The target is the S1 motif domain-containing protein from unclassified Smithella.

Target sequence: MISFFFKIGKAFLKYSNHPITIPRVHYTRLVDQIYESTGKKTTKVRITPPNGRILNGEIYYGIAGYGPFYQIKVLGSYPSDHFGNVKIGSILQVAIKKIGDKIHVIIEEDVKLAMKIDLTSQI

Starting antibody Fv, with the heavy chain (HC) and light chain (LC) each numbered sequentially: VH: EVQLVESGGGLVQPGGSLRLSCAASGFTFDLSRVHWVRQAPGKGLEWIGEIETDSDTTNVHEKFKDRFTISVDKAKNSAYLQMNSLRAEDTAVYYCTRVSLDEGDDLSGPVWGQGTLVTVSS VL: DIQLTQSPSSLSASVGDRVTITCRASESLRLGLANVLQWYQQKPGKAPKLLIYAADKLQSGVPSRFSGSGSGTDFTLTISSLQPEDFATYYCQQGLERYTFGQGTKLEIK

The two are predicted to dock like this:
């Protein structure tokens, strides 16, 4: 299982596919323990956002001039309120795990952590 | 036209501080990774660190982590390298480079600035 | 850190020559089926230019005389027929974690 916190930025709110870039530190574990990249641009996932309504999603694999990146994207066009009452600076907790043959992305809103991080970031 | 311009370089004494700027024109720092790379005179390339511009997630090499900070100001379309406690060995040309994390732009390759010279000398 | 060692550190060659530069990594650069190694060209006073990404993929706009090969820890940049504009310094770069560059290979006219 991979878990990280994602601070919501402009791109997440701007794009209807709500991109979440996975931090680079997790890429070896992502490939070795959750799924194996075959060079495919996309790998299907199931996304459980804070409202519990499962969405179809993907992990997008990008490679160009600097090395790989992996992004979780929602397939289709969904309003951001699936992710709770979020705004720029809101914190989501993101977990990625394999259950059976399926990759699940579980997203929780953490209002207490978002407040704690905001106070720390002010200095 | 797409361009990055570094600025803020110059002569500084050991122990001093300097902030380098990296200004983008022809594109914005949305959904990007911005890297700082330096090159001492007559030497090779050395990676300093990166920032993911929408989440402000940084990754700075352990060698620099206690002295150097990377940031971005999307309203000014600029990235910054704050350098503190400068030493003679920090004398180098400092480059910024940006890669897109946007689908459809990710194969266009990195955009590089032309560099700004920092000289740390008594 | 993953160290990259290039060979040779410098070489002299003539226009039309086939040139081979190697890069050896201290750890495997594999991530799934990808090898996270780039090749850059740098001319004096200029920023580096990307030639090859993911070990063997040619960057858009780069002449086809440049090619990359290798996997795991051993990688090669080949210039099939050297041109006058190819005299430069070449760096390999790993993008797996905390990016590192090789020490460079200076290619000079004979």
């Amino acid at each position: 299982m991979i878990s990280f916190f994602f601070k919501i930025g402009k791109a997440f709110l701007k794009y209807s596919n709500h991109p979440i870039t996975i931090p680079r530190v997790h890429y070896t574990r992502l490939v070795d323990q959750i799924y194996e990249s075959t060079g495919k641009k996309t790998t299907k996932v199931r996304i459980t956002p804070p409202n519990g309504r499962i969405l179809n999603g993907e992990i997008y694999y990008g490679i160009a001039g600097y090395g790989p990146f992996y992004q979780i994207k929602v397939l289709g066009s969904y309003p951001s309120d699936h992710f709770g009452n979020v705004k720029i600076g809101s914190i989501l907790q993101v977990a990625i795990k394999k259950i059976g043959d399926k990759i699940h992305v579980i997203i929780e809103e953490d209002v207490k952590l978002a407040m704690k991080i905001d106070l720390t970031s002010q200095i | 036209e797409v361009q990055l311009v570094e600025s803020g370089g110059g002569l500084v004494q050991p122990g001093g501080s300097l902030r380098l700027s990296c200004a983008a024109s022809g594109f914005t720092f949305d959904l990007s990774r911005v890297h700082w790379v330096r090159q001492a005179p007559g030497k090779g390339l050395e990676w300093i660190g990166e920032i993911e511009t929408d989440s402000d997630t940084t990754n700075v090499h352990e060698k620099f982590k206690d002295r150097f900070t990377i940031s971005v100001d999307k309203a000014k379309n600029s990235a910054y390298l704050q350098m503190n406690s400068l030493r003679a060995e920090d004398t180098a040309v400092y480059y910024c480079t940006r890669v897109s994390l946007d689908e459809g732009d990710d194969l266009s390759g990195p955009v590089w600035g032309q560099g700004t010279l920092v000289t740390v000398s008594s | 850190d993953i160290q990259l060692t290039q060979s040779p550190s410098s070489l002299s060659a003539s226009v039309g020559d086939r040139v081979t530069i190697t890069c050896r990594a201290s750890e495997s650069l594999r991530l799934g089926l990808a090898n996270v190694l780039q090749w850059y060209q740098q001319k004096p006073g200029k920023a580096p230019k990307l030639l090859i990404y993911a070990a063997d993929k040619l960057q858009s706009g780069v002449p086809s005389r440049f090619s990359g090969s290798g996997s795991g820890t051993d990688f090669t940049l080949t210039i099939s027929s050297l041109q006058p504009e190819d005299f430069a310094t070449y760096y390999c770069q790993q993008g797996l974690e905390r990016y590192t560059f090789g020490q460079g290979t200076k290619l000079e006219i004979k």

Nothing here rests on measurement; every structure and every effect on binding is a computed prediction.

## Mutant 1: HC 31 and 33

The mutations are L to F at HC position 31 and R to K at HC position 33. In the starting design, HC L31 rests against target A11 and P19, while HC R33 hydrogen-bonds to target Y27 and sits near the like charge of target R24.

If both are introduced, the predicted verdict for binding is a large impairment, so the starting design remains the parent sequence. No reliable pose emerges. The phenyl ring may fit poorly where leucine sat, or lysine may miss the hydrogen bond, but the two effects cannot be separated.

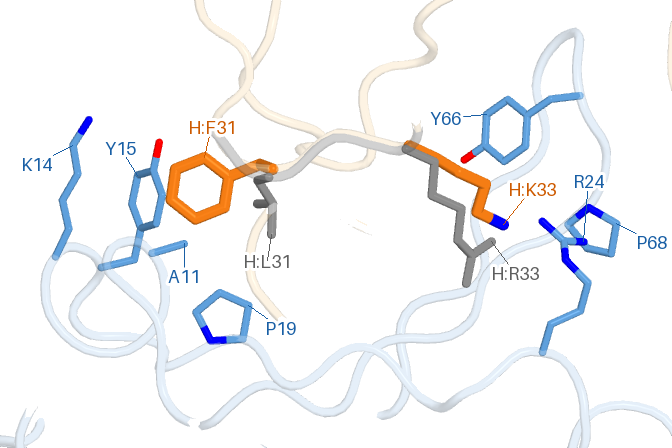
L to F at HC 31 and R to K at HC 33 are overlaid on the parent pose, with old side chains gray, new ones orange, and target residues including A11, P19 and R24 blue. Throughout, dashed lines are the polar contacts of just the one model drawn; the text counts only contacts that most of the models share.

## Mutant 2: HC 55 and 99

This mutant combines S to K at HC position 55 with V to M at HC position 99. HC S55, in CDR-H2, grazes target F6 and K7. HC V99, in CDR-H3, lies against target Y66.

The pair is predicted to render the binder far less potent than the parent sequence and is dropped. The complex is too uncertain for contacts to be read. Repulsion between the new lysine and target K7 is possible, as is crowding of target Y66 by the longer methionine.

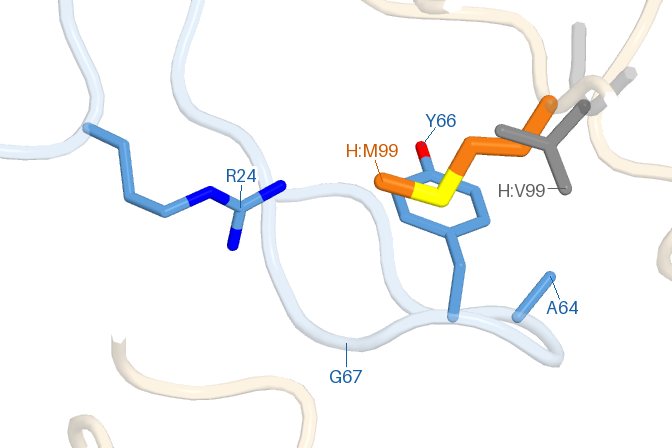
V to M at HC 99 is overlaid on the parent pose near target R24, A64, Y66 and G67.

## Mutant 3: HC 99

The only mutation is V to F at HC position 99, replacing the small branched side chain that meets target Y66.

The modelled grip on the target loosens, and valine stays. The mutant has no dependable pose. Two aromatic rings can stack well, but this site may lack room for a second.

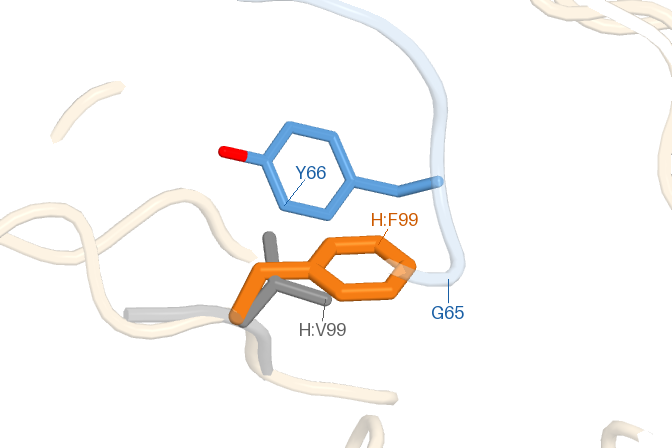
V to F at HC 99 is overlaid on the parent pose beside target G65 and Y66.

## Mutant 4: HC 33 and 54, LC 32

The mutations are R to Y at HC position 33, D to E at HC position 54 and G to L at LC position 32. HC R33 bonds to target Y27 near target R24. HC D54 lightly contacts target K7, G9 and A11, and LC G32 skims target V31 and S37.

The set is evaluated for its effect on binding, and the computed call is unfavorable, so none is kept. The binder's placement is unresolved. Loss of the arginine hydrogen bond, a longer acid or a less flexible CDR-L1 could each contribute.

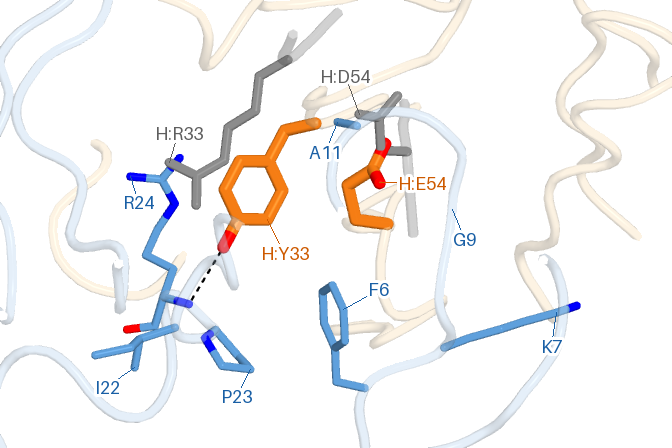
R to Y at HC 33 and D to E at HC 54 appear with target residues including F6, K7 and R24.

## Mutant 5: HC 99

V to W at HC position 99 puts the largest side chain in place of the valine that touches target Y66.

If tryptophan is introduced, the expected verdict is severe impairment, and the parent sequence stands. No trustworthy pose is found. Since phenylalanine also does poorly, limited space beside target Y66 is a reasonable inference.

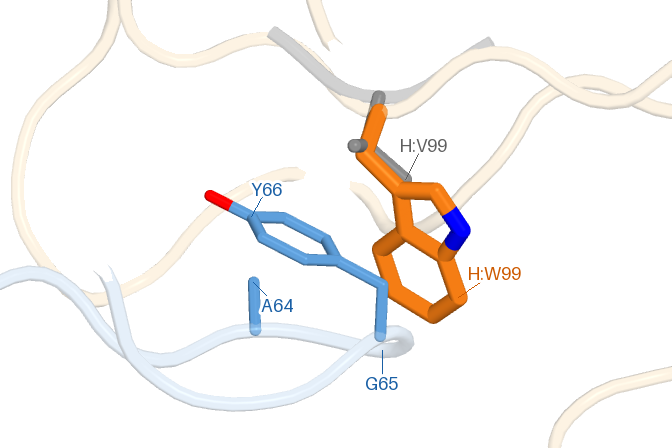
V to W at HC 99 is overlaid on the parent pose near target A64, G65 and Y66.

## Mutant 6: HC 101

The mutation is L to A at HC position 101. This CDR-H3 leucine nestles against target T21 and F69, and its backbone hydrogen-bonds to target Q71.

Alanine is expected to make the binder much less potent than the parent sequence, so leucine stays. The new contacts cannot be assigned. Alanine retains the backbone groups needed for the hydrogen bond, which points to lost nonpolar packing as the likely cost.

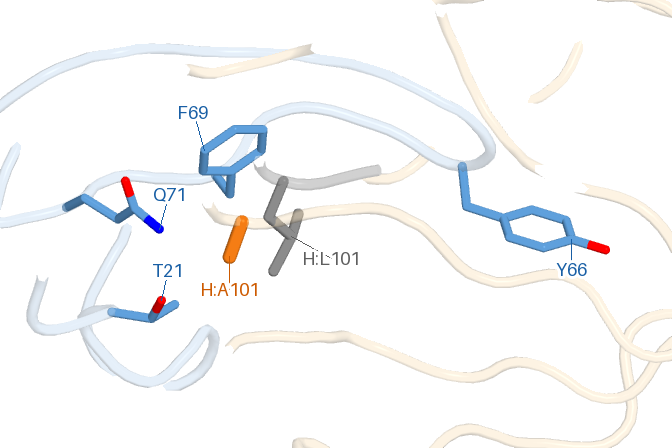
L to A at HC 101 is shown with target T21, Y66, F69 and Q71.

## Mutant 7: HC 99 and 101

Here V to K at HC position 99 accompanies L to I at HC position 101. The valine contacts target Y66, and the leucine contacts target T21 and F69.

The predicted grip loosens sharply, and both mutations are discarded. No clear binding arrangement results. Lysine may force length and charge into a snug site, and isoleucine, which branches closer to the backbone, may not reproduce leucine's fit.

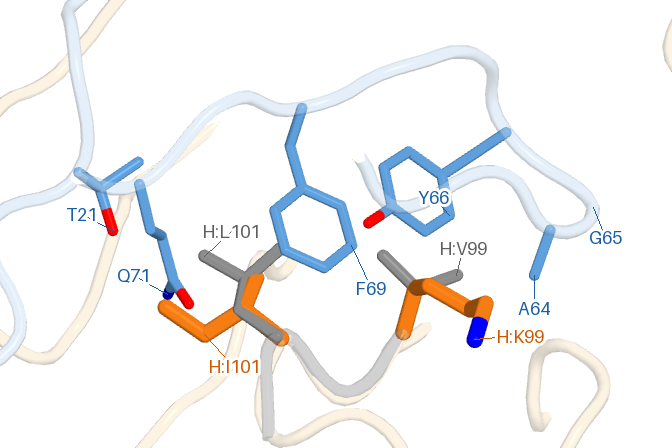
V to K at HC 99 and L to I at HC 101 are overlaid on the parent pose near target T21, Y66 and F69.

## Mutant 8: HC 57

The mutation is T to N at HC position 57, a CDR-H2 site with no consistent target contact.

On evaluation, the predicted call for binding is favorable, and this mutant becomes the parent sequence. HC N57 itself only brushes target P23. Elsewhere, HC D54 gains packing and a hydrogen bond with target T21, and LC A54 meets target I63. The benefit may be indirect, with asparagine letting the loop settle differently.

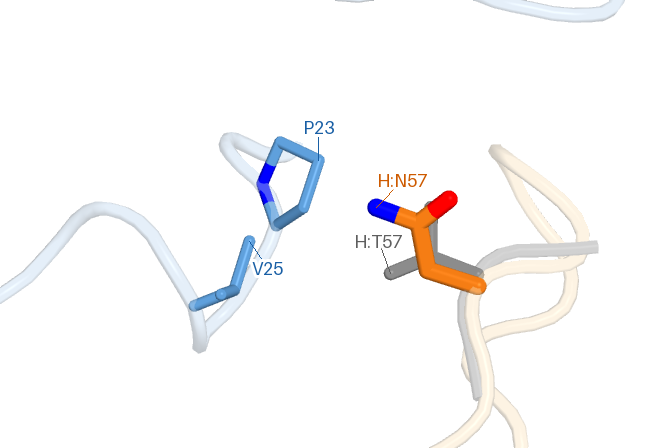
T to N at HC 57 is shown near target P23 and V25, with the earlier binder overlaid on the new pose.

## Mutant 9: LC 98

R to L at LC position 98 replaces a CDR-L3 arginine that makes no lasting contact with the target.

If leucine is introduced, the computed verdict is impairment, so arginine is retained. Leucine does not engage the target either. HC E52 loses its packing with target P23 and its hydrogen bond to the target R24 backbone, and HC D54 leaves target F6. HC E103 approaches the like charge of target E58, although HC D106 gains a salt bridge to target K41. The local contacts do not explain these distant shifts.

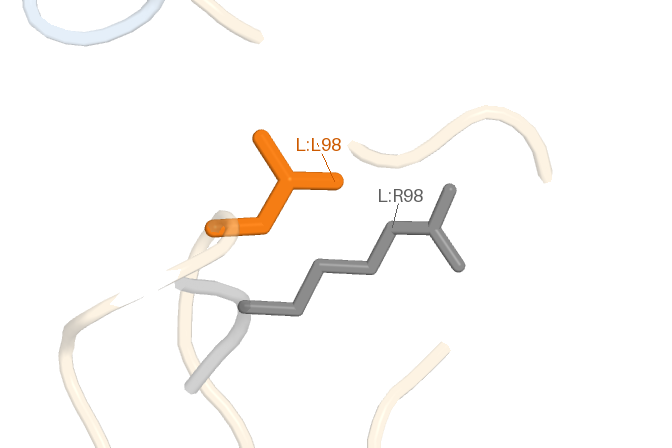
R to L at LC 98 is shown with no target residue near enough to draw.

## Mutant 10: HC 50

The mutation is E to Y at HC position 50, where the CDR-H2 glutamate forms a salt bridge with target R24.

Tyrosine is predicted to leave the binder far less potent than the parent sequence and is not kept. There is no convincing pose. The bulky ring may be hard to accommodate, and removing the charge may add to the cost.

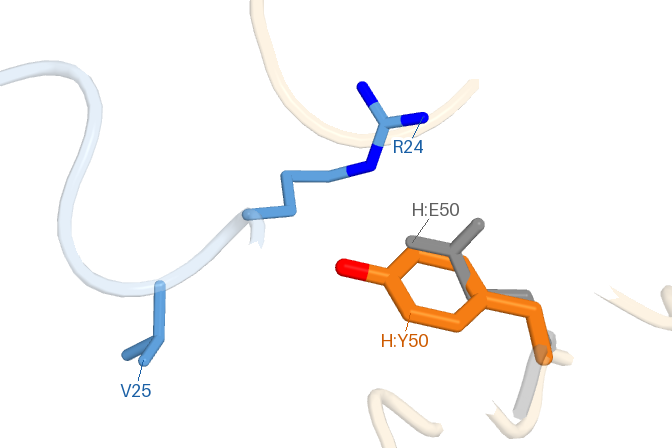
E to Y at HC 50 is overlaid on the parent pose beside target R24 and V25.

## Mutant 11: HC 110, LC 32

This mutant pairs P to L at HC position 110 with G to N at LC position 32. The proline grazes target G65, and the glycine just reaches target S37.

The modelled grip tightens, and both mutations enter the parent sequence. LC N32 hydrogen-bonds to target Y70, while HC L110 makes only faint contact with target Y66. The amide offers a polar interaction that glycine has no side chain to make. That plausibly helps, though neither mutation is tested alone.

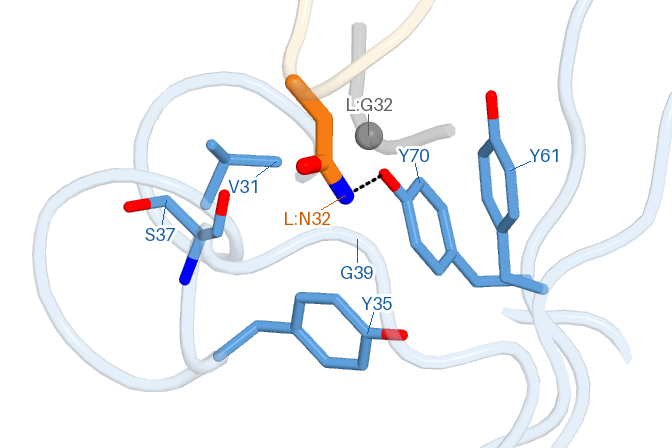
G to N at LC 32 appears with target residues including S37, Y61 and Y70.

## Mutant 12: HC 54 and 56, LC 96

The mutations are D to Y at HC position 54, D to V at HC position 56 and L to D at LC position 96. HC D54 lies against target F6, shares a backbone hydrogen bond with target K7 and bonds to target T21. HC D56 forms a salt bridge with target K7, and LC L96 brushes target R24.

The computed call on this combination is strongly unfavorable, and the parent sequence is unchanged. The binder shifts: HC Y54 meets target F5 and K7, HC V56 has no stable contact, and LC D96 only skims target R24. HC D30 gives up target G9 and K10 for a salt bridge with target K7. The CDR-H2 aspartates may help position this edge of the interface, but no single mutation can be blamed.

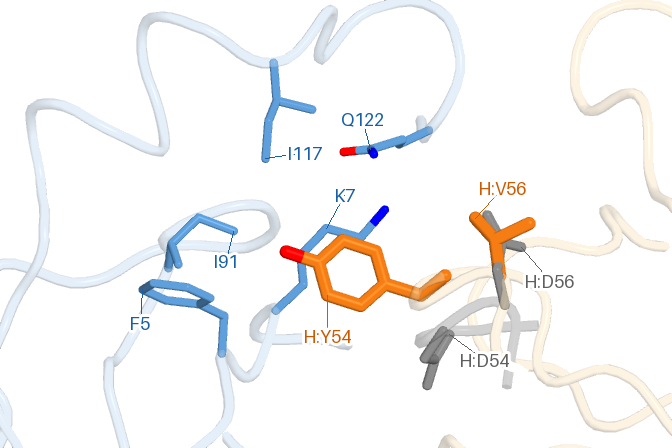
D to Y at HC 54 and D to V at HC 56 are shown near target F5 and K7, with the earlier binder overlaid on the new pose.

## Mutant 13: HC 56 and 100

D to E at HC position 56 comes with S to T at HC position 100. The aspartate pairs with target K7, and the serine lightly touches target A64.

If both are introduced, the predicted verdict is impairment, so neither is carried forward. HC E56 keeps the salt bridge, HC T100 keeps the light contact, and HC R33 gains packing against target Y27. These contacts do not account for the decline.

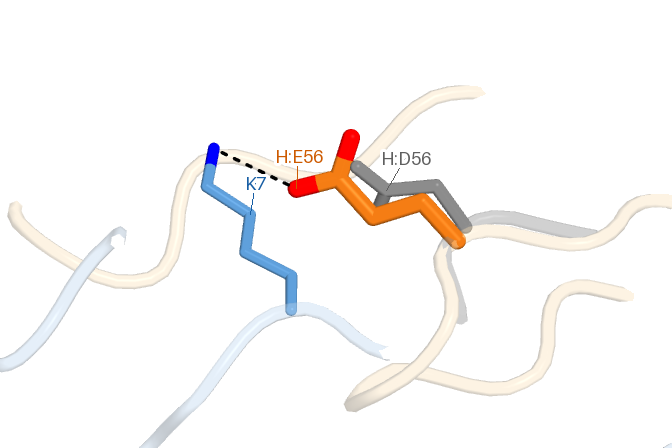
D to E at HC 56 is shown beside target K7.

## Mutant 14: LC 33, 34 and 98

The mutations are L to I at LC position 33, A to S at LC position 34 and R to W at LC position 98. LC L33 rests on target G39, LC A34 grazes target Y61, and LC R98 has no regular target partner.

Together they are predicted to render the binder more potent than the parent sequence, and all are kept. LC I33 spreads across target G39, K40, K41 and Y61. LC S34 hydrogen-bonds to target Y61 and contacts target I63, while LC W98 lies against target R24 and V25. Its broad ring may reach a surface that leucine did not, although the credit cannot be divided among the mutations.

HC V37 and HC T97 also gain contacts with target Y66. Target R24 is no longer near the like charge of HC R33 and loses its salbridge partner HC E50, suggesting that this pairing is dispensable in the new arrangement.

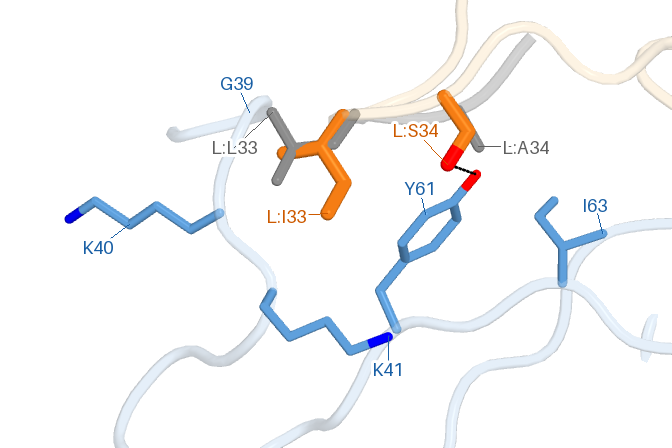
L to I at LC 33 and A to S at LC 34 are shown near target G39, K40, K41, Y61 and I63, with the earlier binder overlaid on the new pose.

## The resulting design

Mutant 14 is the best overall, with a confidently modelled interface and far better predicted binding than the start. It carries HC N57, HC L110, LC N32, LC I33, LC S34 and LC W98.

Final sequence: VH: EVQLVESGGGLVQPGGSLRLSCAASGFTFDLSRVHWVRQAPGKGLEWIGEIETDSDNTNVHEKFKDRFTISVDKAKNSAYLQMNSLRAEDTAVYYCTRVSLDEGDDLSGLVWGQGTLVTVSS VL: DIQLTQSPSSLSASVGDRVTITCRASESLRLNISNVLQWYQQKPGKAPKLLIYAADKLQSGVPSRFSGSGSGTDFTLTISSLQPEDFATYYCQQGLEWYTFGQGTKLEIK

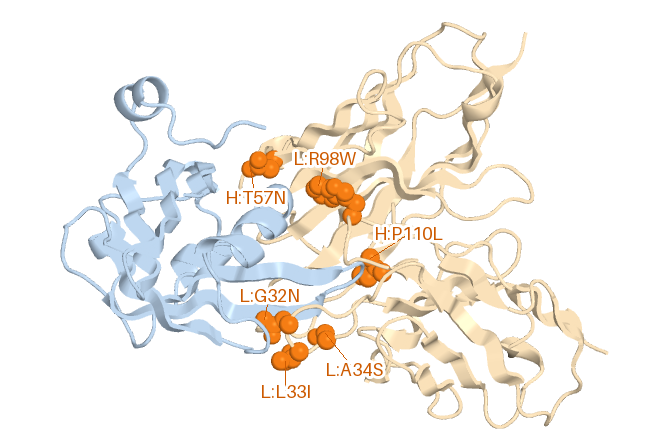
The whole final complex shows the target in pale blue, the binder in pale orange, and side chains that differ from the start as orange spheres.

## What the predictions favor

The predictions favor a binder that surrounds target Y66 with both chains. HC H35, V37, V99 and W112 and LC Y99 and F101 supply packing, while HC T97 and LC Q38 and Q93 supply hydrogen bonds. Compact valine is preferred at HC 99, and leucine at HC 101 covers target T21 and F69.

Around target G39 to K41, Y61 and I63, the favored combination is an amide at LC 32, a branched nonpolar side chain at LC 33 and a small hydroxyl at LC 34. Target P23 to V25 is met by HC E52, HC N57 and the aromatic LC W98. Aspartates at HC 54 and 56 appear to suit the edge at target F6 and K7.

The clearest things to avoid are aromatic bulk at HC 99, alanine at HC 101, tyrosine at HC 50 and leucine at LC 98. Replacing HC L31, R33, D54 or D56 is also disfavored, though that evidence comes only from combined mutations.